Tuning an antibody Fv against an HTH merR-type domain-containing protein

The target is an HTH merR-type domain-containing protein from Lachnospiraceae bacterium: MESEYVSIGELVRITNCRYSTLKYYTEEGLLDFEQEEENLTRRFPRERAVGQVNEIQKLKKEGHNIAEIKDILR

The starting Fv, numbered sequentially along each chain: VH: EVKLVESGGDLVKPGGSLKLSCAASGFTFSSSVMSWVRQTPDKRLEWVATIDSDGSTTYYPDSVKGRFTISRDNAKNTLYLQMSSLKSEDTAMYYCARLMGEDDPTLEYWGQGTTVTVSS VL: DIELTQSPSSLTVTAGEKVTMSCKSSQSLVDDDTDLNFLTWYQQKPGQPPKLLIYWASRRQSGVPDRFTGSGSGRDFTLTISSVQAEDLAVYYCQNSRTEHITFGAGTKLELK

Computed backbone of the complex, before any changes:
Amino acid sequence: MESEYVSIGELVRITNCRYSTLKYYTEEGLLDFEQEEENLTRRFPRERAVGQVNEIQKLKKEGHNIAEIKDILR
Amino acid sequence: EVKLVESGGDLVKPGGSLKLSCAASGFTFSSSVMSWVRQTPDKRLEWVATIDSDGSTTYYPDSVKGRFTISRDNAKNTLYLQMSSLKSEDTAMYYCARLMGEDDPTLEYWGQGTTVTVSS
Amino acid sequence: DIELTQSPSSLTVTAGEKVTMSCKSSQSLVDDDTDLNFLTWYQQKPGQPPKLLIYWASRRQSGVPDRFTGSGSGRDFTLTISSVQAEDLAVYYCQNSRTEHITFGAGTKLELK
């Protein structure tokens, strides 16, 4: 059974998206995560996070910049 | 709390060898990209080596390539730097550092350093 | 190799003054995928290791006071301290974080009168 939550490093492998890009999406508020305390490892719900990354990448391919993507996915 | 503690620095003669260690705690060491960076007596910072999380990929600048080997033991949460054919220009404070990410070599956390002196 | 040139090499200021220092890169540090500028600033206080201050040219690391501001793009970057405090005495280094061949500037030393 695959884990229900993943780390950012696991997301890199699942989505084939670079670490820096996923961290940027996270800091821009485009990826949902859970974190028990500020210094603890962020946990991303696997299915939701993969879906969010795929949607962001689709909108990028359609020519949207991050500001537009944030408005669209509001 | 992230903690990186270097050890093994010493006074050695030119041509000698030395192995540095860095004990890591407070984070998932086996998922982290790690580097050694040194600070020479003139206070310049110089990158020495980088190793990916599973140890399969290593990088070195030309100044140390062939003389230094970075390695890790993920079971012991320990990073190593094997130095050989040491030269006077290798005299420095050696820092262990954790990188921000596999494609971002920002050095997010630094250890306290261990001093290597190469002198006749 | 990407060369970084920091200026000035040293500054002497009075507490409370605004300070600006420069880091210039021989090549663009823009990341094509994110449009972020991969330039890092470190603070090294006397007798201490360097500490991460700013990443991606303008993002403050957790715990860094908001008087520290990173700015610039492409090849030209600036670190600004809006009101210098006594504890800001340090050498400030920039780093190329765009490539795995890590390079640093020579540093800018900040001293107080």

All structures and effects on binding here are computed estimates, untested by experiment.

Should light-chain D31F/Y55D/W56N go into the affinity-maturation round? No; it is predicted to bind far worse than the reference, the best design so far. In the reference, light-chain Asp31 forms a salt bridge with target Arg18, Tyr55 hydrogen-bonds to target Glu27, and Trp56 lies against the target's Lys23, Tyr24 and Glu27. The mutant cannot be placed reliably, plausibly because it gives up a charge pair and two rings while bringing an acid near a glutamate.

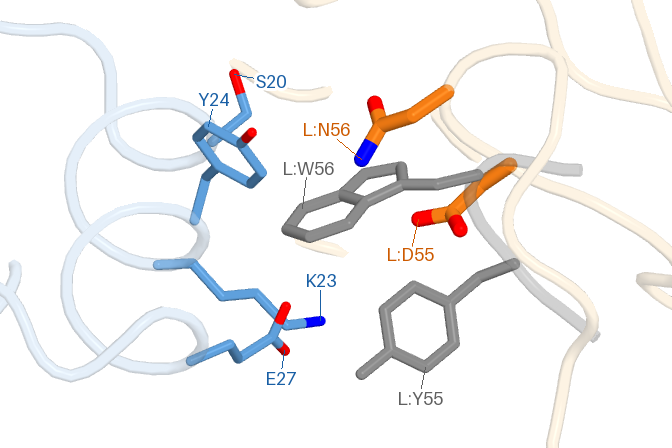
Light-chain W56N and Y55D with target Ser20, Lys23, Tyr24 and Glu27, with old side chains gray, new ones orange and target residues blue. Dashes in these pictures mark polar contacts in a single prediction; the text goes by what most predictions agree on, which may be fewer bonds.

Assuming heavy-chain S53D/M100G with light-chain R59K were built, would it beat the reference? Probably not; it is predicted to fall short. Light-chain Arg59 pairs with target Glu27 and Glu28, whereas lysine, with its more compact charged group, holds only Glu27. Heavy-chain Gly100 keeps a backbone hydrogen bond to target Tyr19 but loses methionine's contact with target Lys23, and heavy-chain Asp53 only grazes target Arg13. Elsewhere, heavy-chain Asp104 gains a salt bridge to target Lys23, while light-chain Asp33 loses one to target Arg18.

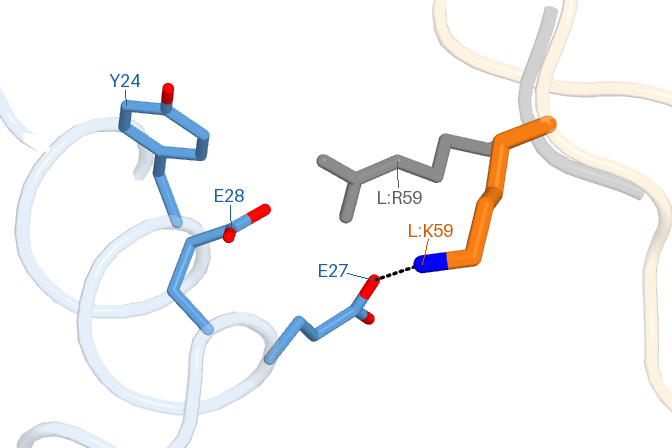
Light-chain R59K with target Tyr24, Glu27 and Glu28.

Does light-chain Y55F/W56N/R59E compromise binding? Yes, severely, by prediction, and no dependable complex emerges. Phenylalanine lacks the hydroxyl that light-chain Tyr55 can offer target Glu27, and asparagine cannot match the broad face of light-chain Trp56. Reversing the charge at light-chain position 59 probably turns attraction to target Glu27 and Glu28 into repulsion.

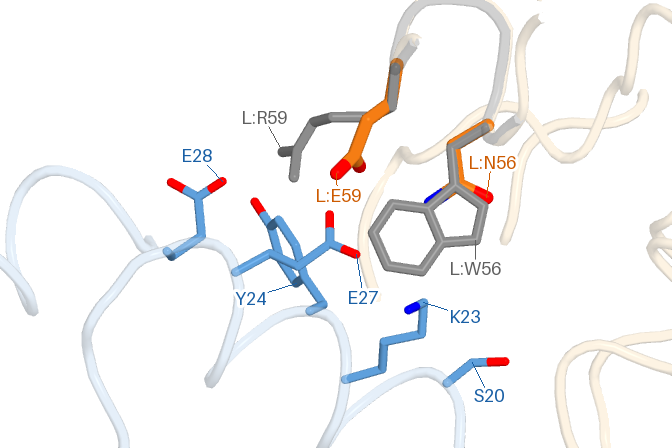
Light-chain W56N and R59E, laid onto the reference's pose, with target Ser20, Lys23, Tyr24, Glu27 and Glu28.

Does heavy-chain G101Y/E102F with light-chain D33Q leave affinity intact? No, predicted affinity drops steeply. Light-chain Asp33, in CDR-L1, bridges target Arg18 and Lys60 and hydrogen-bonds to target Thr21; neutral glutamine cannot form those salt bridges. The two CDR-H3 residues only brush target Tyr19, and rings there might crowd it, though the mutant's position is too uncertain to tell.

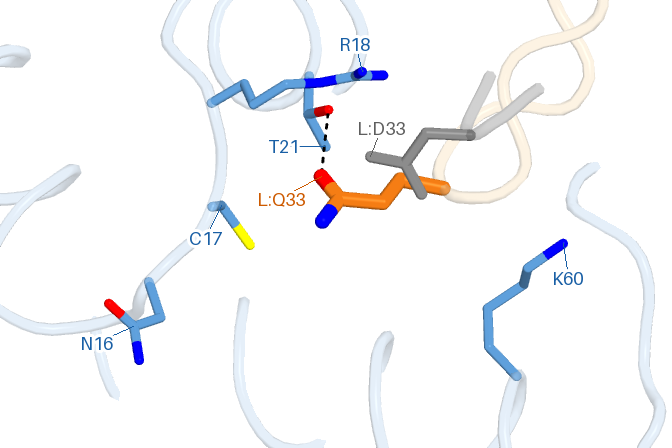
Light-chain D33Q with target Asn16, Cys17, Arg18, Thr21 and Lys60.

Is binding enhanced by heavy-chain S31D/G101S with light-chain N37S? Yes, predicted binding improves, and this mutant becomes the reference. Heavy-chain Ser101 rests against target Tyr19, which glycine hardly reached. A small side chain filling that gap is a reasonable explanation, but the other two edits, neither in steady contact with the target, may contribute.

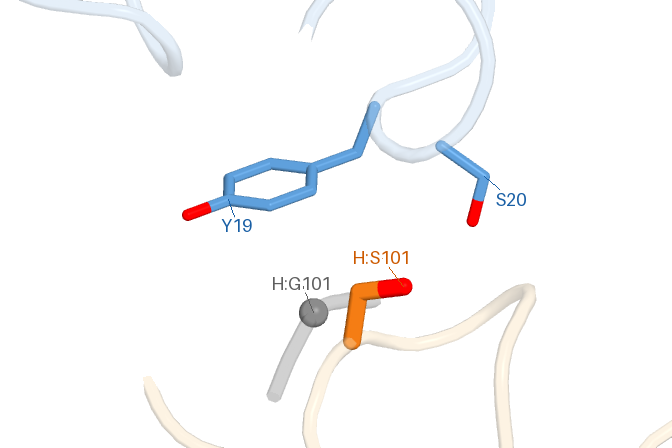
Heavy-chain G101S with target Tyr19 and Ser20.

What happens to binding if heavy-chain S101R/D104E and light-chain R59V are introduced? Modeled binding decreases sharply, with no settled arrangement on the target. Valine cannot supply light-chain Arg59's salt bridges to target Glu27 and Glu28. In the heavy chain, arginine may be too large for Ser101's place against target Tyr19, while Asp104 had only a marginal contact with target Ser20 to lose.

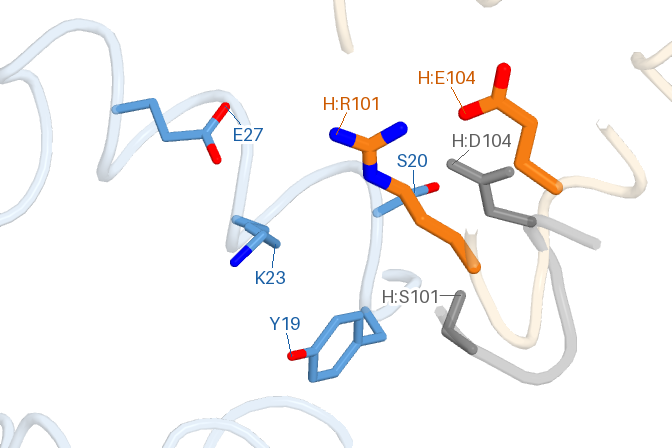
Heavy-chain S101R and D104E with target Tyr19, Ser20, Lys23 and Glu27.

Should light-chain T34W/Y55G/R59S go into the affinity-maturation round? No; it seems to undermine predicted binding badly, leaving the docking unresolved. Glycine and serine remove the light-chain Tyr55 and Arg59 side chains that grip target Glu27. Light-chain Thr34 nestles against target Thr21 and Tyr24, where tryptophan may not fit.

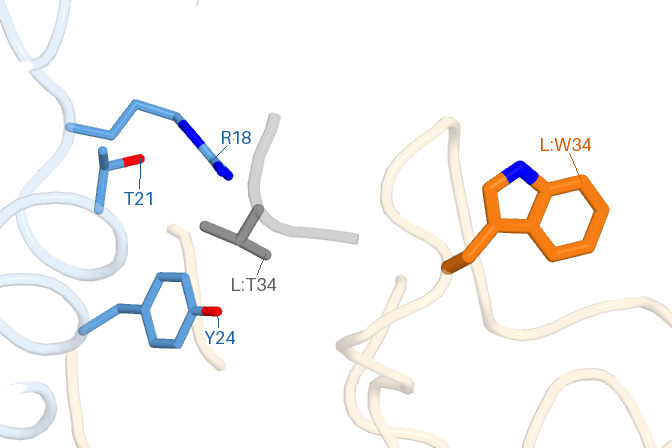
Light-chain T34W, laid onto the reference's pose, with target Arg18, Thr21 and Tyr24.

Would heavy-chain M100E with light-chain L36Y/R59N beat the reference? Probably not; it is expected to fall far short, and the model finds no convincing complex. Light-chain Leu36 and Arg59 both touch target Tyr24, and asparagine lacks the charge that pairs arginine with the neighboring target glutamates. Heavy-chain Met100 lies against target Lys23, where an acid is chemically reasonable, but its own effect cannot be separated here.

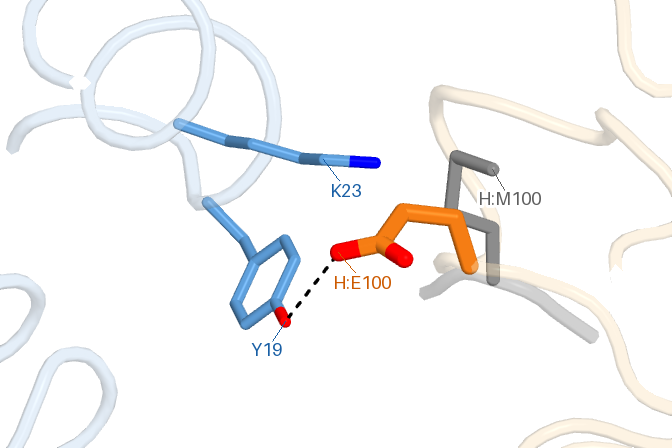
Heavy-chain M100E with target Tyr19 and Lys23.

Does heavy-chain D103S with light-chain D31G/R59N compromise binding? Yes, predicted binding suffers greatly, and the mutant has no trustworthy placement. Heavy-chain Asp103 and light-chain Asp31 both pair with target Arg18, and Asp103 also hydrogen-bonds to the side chain and backbone of target Ser20. With light-chain Arg59 gone too, the binder gives up charge pairs on both the basic and acidic patches.

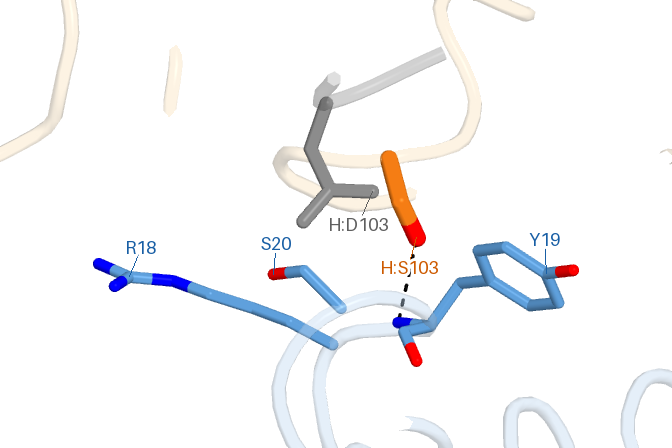
Heavy-chain D103S with target Arg18, Tyr19 and Ser20.

Does heavy-chain D103L with light-chain F38I/W56F leave affinity intact? No, computed affinity falls a long way, and the binding mode becomes uncertain. Leucine resembles heavy-chain Asp103 in shape but lacks its polar bonds to target Arg18 and Ser20. The light-chain edits shrink Phe38, which touches target Ser20, and Trp56, which spans the target helix from Lys23 to Glu27.

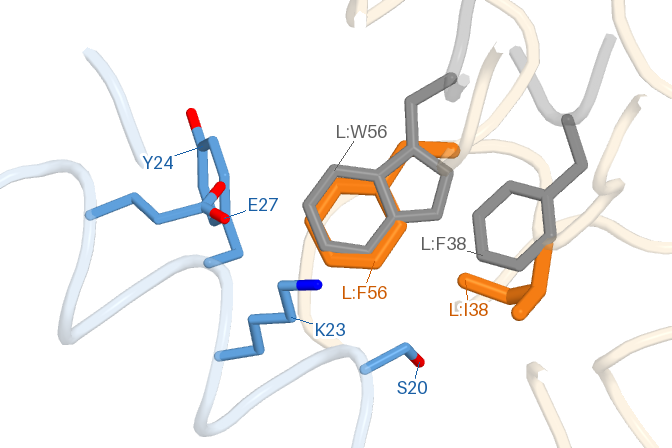
Light-chain W56F and F38I with target Ser20, Lys23, Tyr24 and Glu27.

Is binding enhanced by light-chain D33E/L36I/S62M? No, it is predicted to diminish. Light-chain Glu33 keeps its bonds to target Arg18 and Thr21 but loses the salt bridge to target Lys60, suggesting that length matters as well as charge. Light-chain Ile36 still meets target Tyr24, and light-chain Met62 makes fuller contact with target Glu38, apparently without compensating.

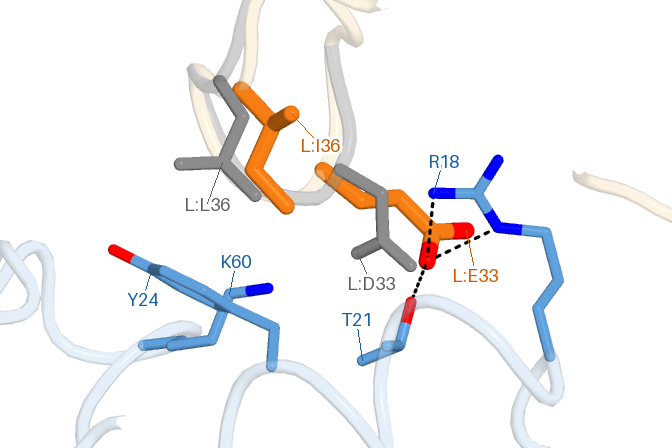
Light-chain D33E and L36I with target Arg18, Thr21, Tyr24 and Lys60.

What happens to binding with heavy-chain M100E/L107I and light-chain R98L? Predicted binding increases, making this the reference. Where methionine simply leaned on target Lys23, heavy-chain Glu100 adds a salt bridge to it and a hydrogen bond to target Tyr19. The other two positions make no steady target contact, so the glutamate is the likeliest contributor, though it is not isolated. Its earlier appearance in a much weaker mutant probably reflects the accompanying light-chain L36Y/R59N.

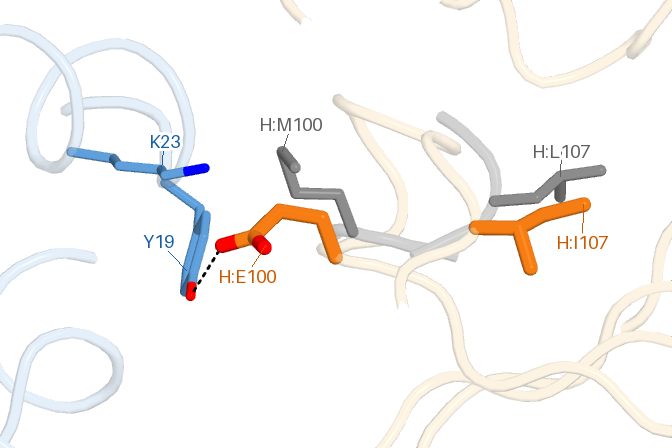
Heavy-chain M100E and L107I with target Tyr19 and Lys23.

Should heavy-chain S101F with light-chain T34Y/F38R go into the affinity-maturation round? No; modeled binding is much weaker. Light-chain Arg38 hydrogen-bonds to target Ser20 but brings a positive charge close to target Arg18, a likely repulsion. Light-chain Tyr34 keeps target Tyr24 but loses Thr21, and neighboring light-chain Asp33 loses its salt bridge to target Lys60. Heavy-chain Phe101 still touches target Tyr19.

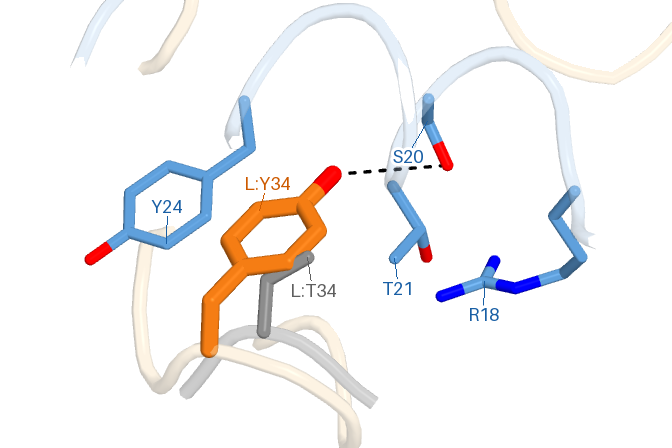
Light-chain T34Y with target Arg18, Ser20, Thr21 and Tyr24.

Would light-chain W56R/R59K/S62R beat the reference? Probably not; it is predicted to trail far behind, without a well-defined complex. Positive charge might seem to suit target Glu27, Glu28 and Glu38, but light-chain Trp56 also covers target Lys23 and Tyr24. Arginine there sacrifices the ring and may repel that lysine, while light-chain Lys59 held only one glutamate when seen earlier.

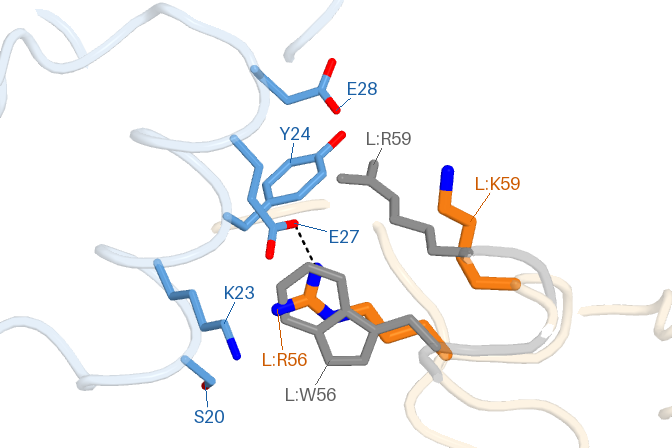
Light-chain W56R and R59K with target Ser20, Lys23, Tyr24, Glu27 and Glu28.

Does light-chain D33V/F38L/Y55L compromise binding? Yes, heavily, according to the prediction, which yields no credible docking. Aliphatic side chains cannot reproduce light-chain Asp33's salt bridges to target Arg18 and Lys60, or light-chain Tyr55's hydrogen bond to target Glu27. Leucine also offers target Ser20 less surface than light-chain Phe38 does.

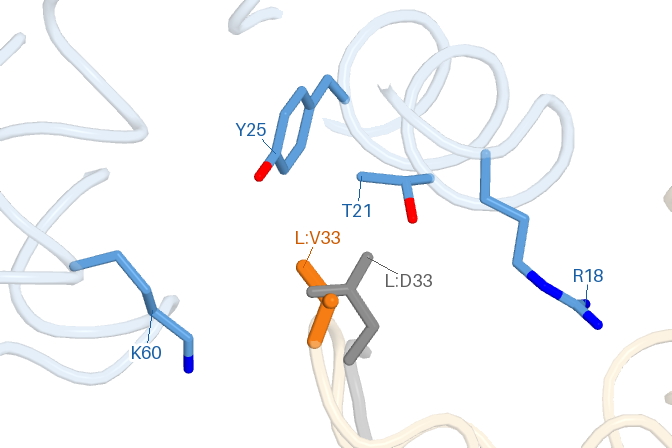
Light-chain D33V with target Arg18, Thr21, Tyr25 and Lys60.

Does heavy-chain D52N/E102D with light-chain H101I leave affinity intact? Yes, predicted affinity is about the same, and the reference stays. These positions, in CDR-H2, CDR-H3 and CDR-L3, have no steady contact with the target before or after, which fits their tolerance of change.

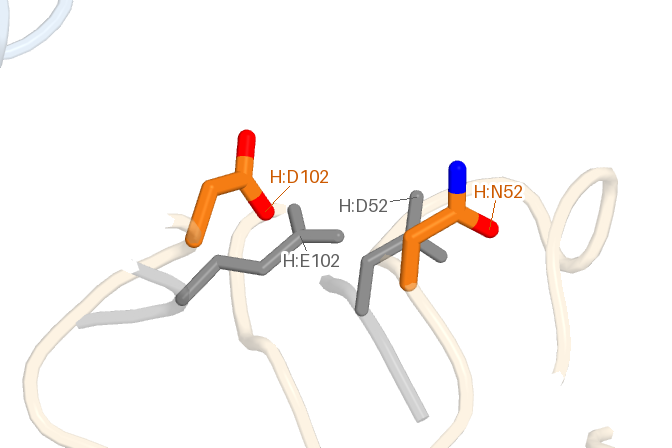
Heavy-chain D52N and E102D, with no target residue close enough to draw.

Is binding enhanced by heavy-chain P105Y/T106S with light-chain S97A? Yes, in the model, and this mutant takes over as the reference. None of these residues steadily touches the target, so direct contacts do not explain the gain. Nearby, heavy-chain Asp103 gains a hydrogen bond to the backbone of target Tyr19 and closer contact with target Ser20, while heavy-chain Glu100 sits less snugly against target Tyr19 and Lys23. Replacing proline may let CDR-H3 settle differently.

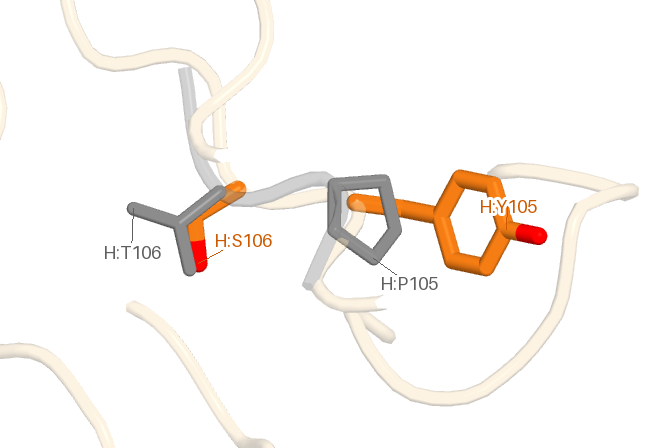
Heavy-chain P105Y and T106S, with no target residue near enough to show.

What happens to binding with light-chain L36I/Y55E/R59Y? It is predicted to decrease greatly. In the light chain, Glu55 gains a salt bridge to target Lys23 but abandons target Glu27, and Tyr59 replaces arginine's salt bridges with a hydrogen bond to target Glu28. Light-chain Ile36 still touches target Tyr24, so the lost hold on the target's glutamates is the more likely cause.

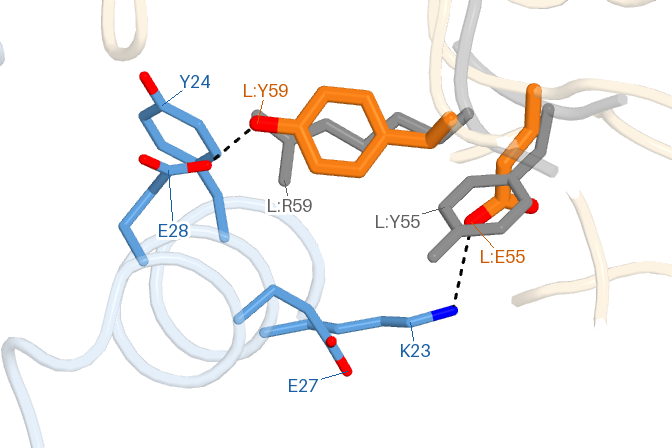
Light-chain R59Y and Y55E with target Lys23, Tyr24, Glu27 and Glu28.

The best design overall carries heavy-chain S31D/M100E/G101S/P105Y/T106S/L107I and light-chain N37S/S97A/R98L, and is predicted to bind far better than the start, with a confidently modeled interface: VH: EVKLVESGGDLVKPGGSLKLSCAASGFTFSDSVMSWVRQTPDKRLEWVATIDSDGSTTYYPDSVKGRFTISRDNAKNTLYLQMSSLKSEDTAMYYCARLESEDDYSIEYWGQGTTVTVSS VL: DIELTQSPSSLTVTAGEKVTMSCKSSQSLVDDDTDLSFLTWYQQKPGQPPKLLIYWASRRQSGVPDRFTGSGSGRDFTLTISSVQAEDLAVYYCQNALTEHITFGAGTKLELK

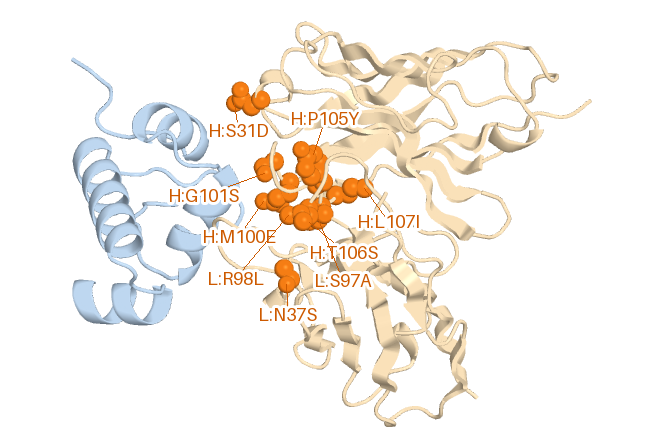
The final complex, with the target pale blue, the binder pale orange and side chains that differ from the start as orange spheres.

The predictions favor a binder that complements each charged patch of this target. Heavy-chain Asp103 and light-chain Asp31 and Asp33 surround target Arg18, with Asp103 also bonding to the target's Tyr19 backbone and Ser20, and Asp33 to its Thr21 and Lys60. Target Lys23 suits an acid at heavy-chain position 100, and target Tyr19 a small neighbor such as heavy-chain Ser101. Target Glu27 and Glu28 call for light-chain Arg59, supported at Glu27 by the framework residue Tyr55. Between these patches, light-chain Trp56, Leu36, Thr34 and Phe38 cover the target helix from Ser20 to Glu27.

The predictions argue against neutralizing those charges, shrinking the light-chain rings, adding bulk at light-chain position 34 or placing positive charge beside target Arg18. Even mutants with conservative swaps at light-chain Asp33 or Arg59 fall behind. Because edits always come in groups, each preference is an inference, but the favored approach is to preserve the light-chain contacts and refine CDR-H3 around Asp103.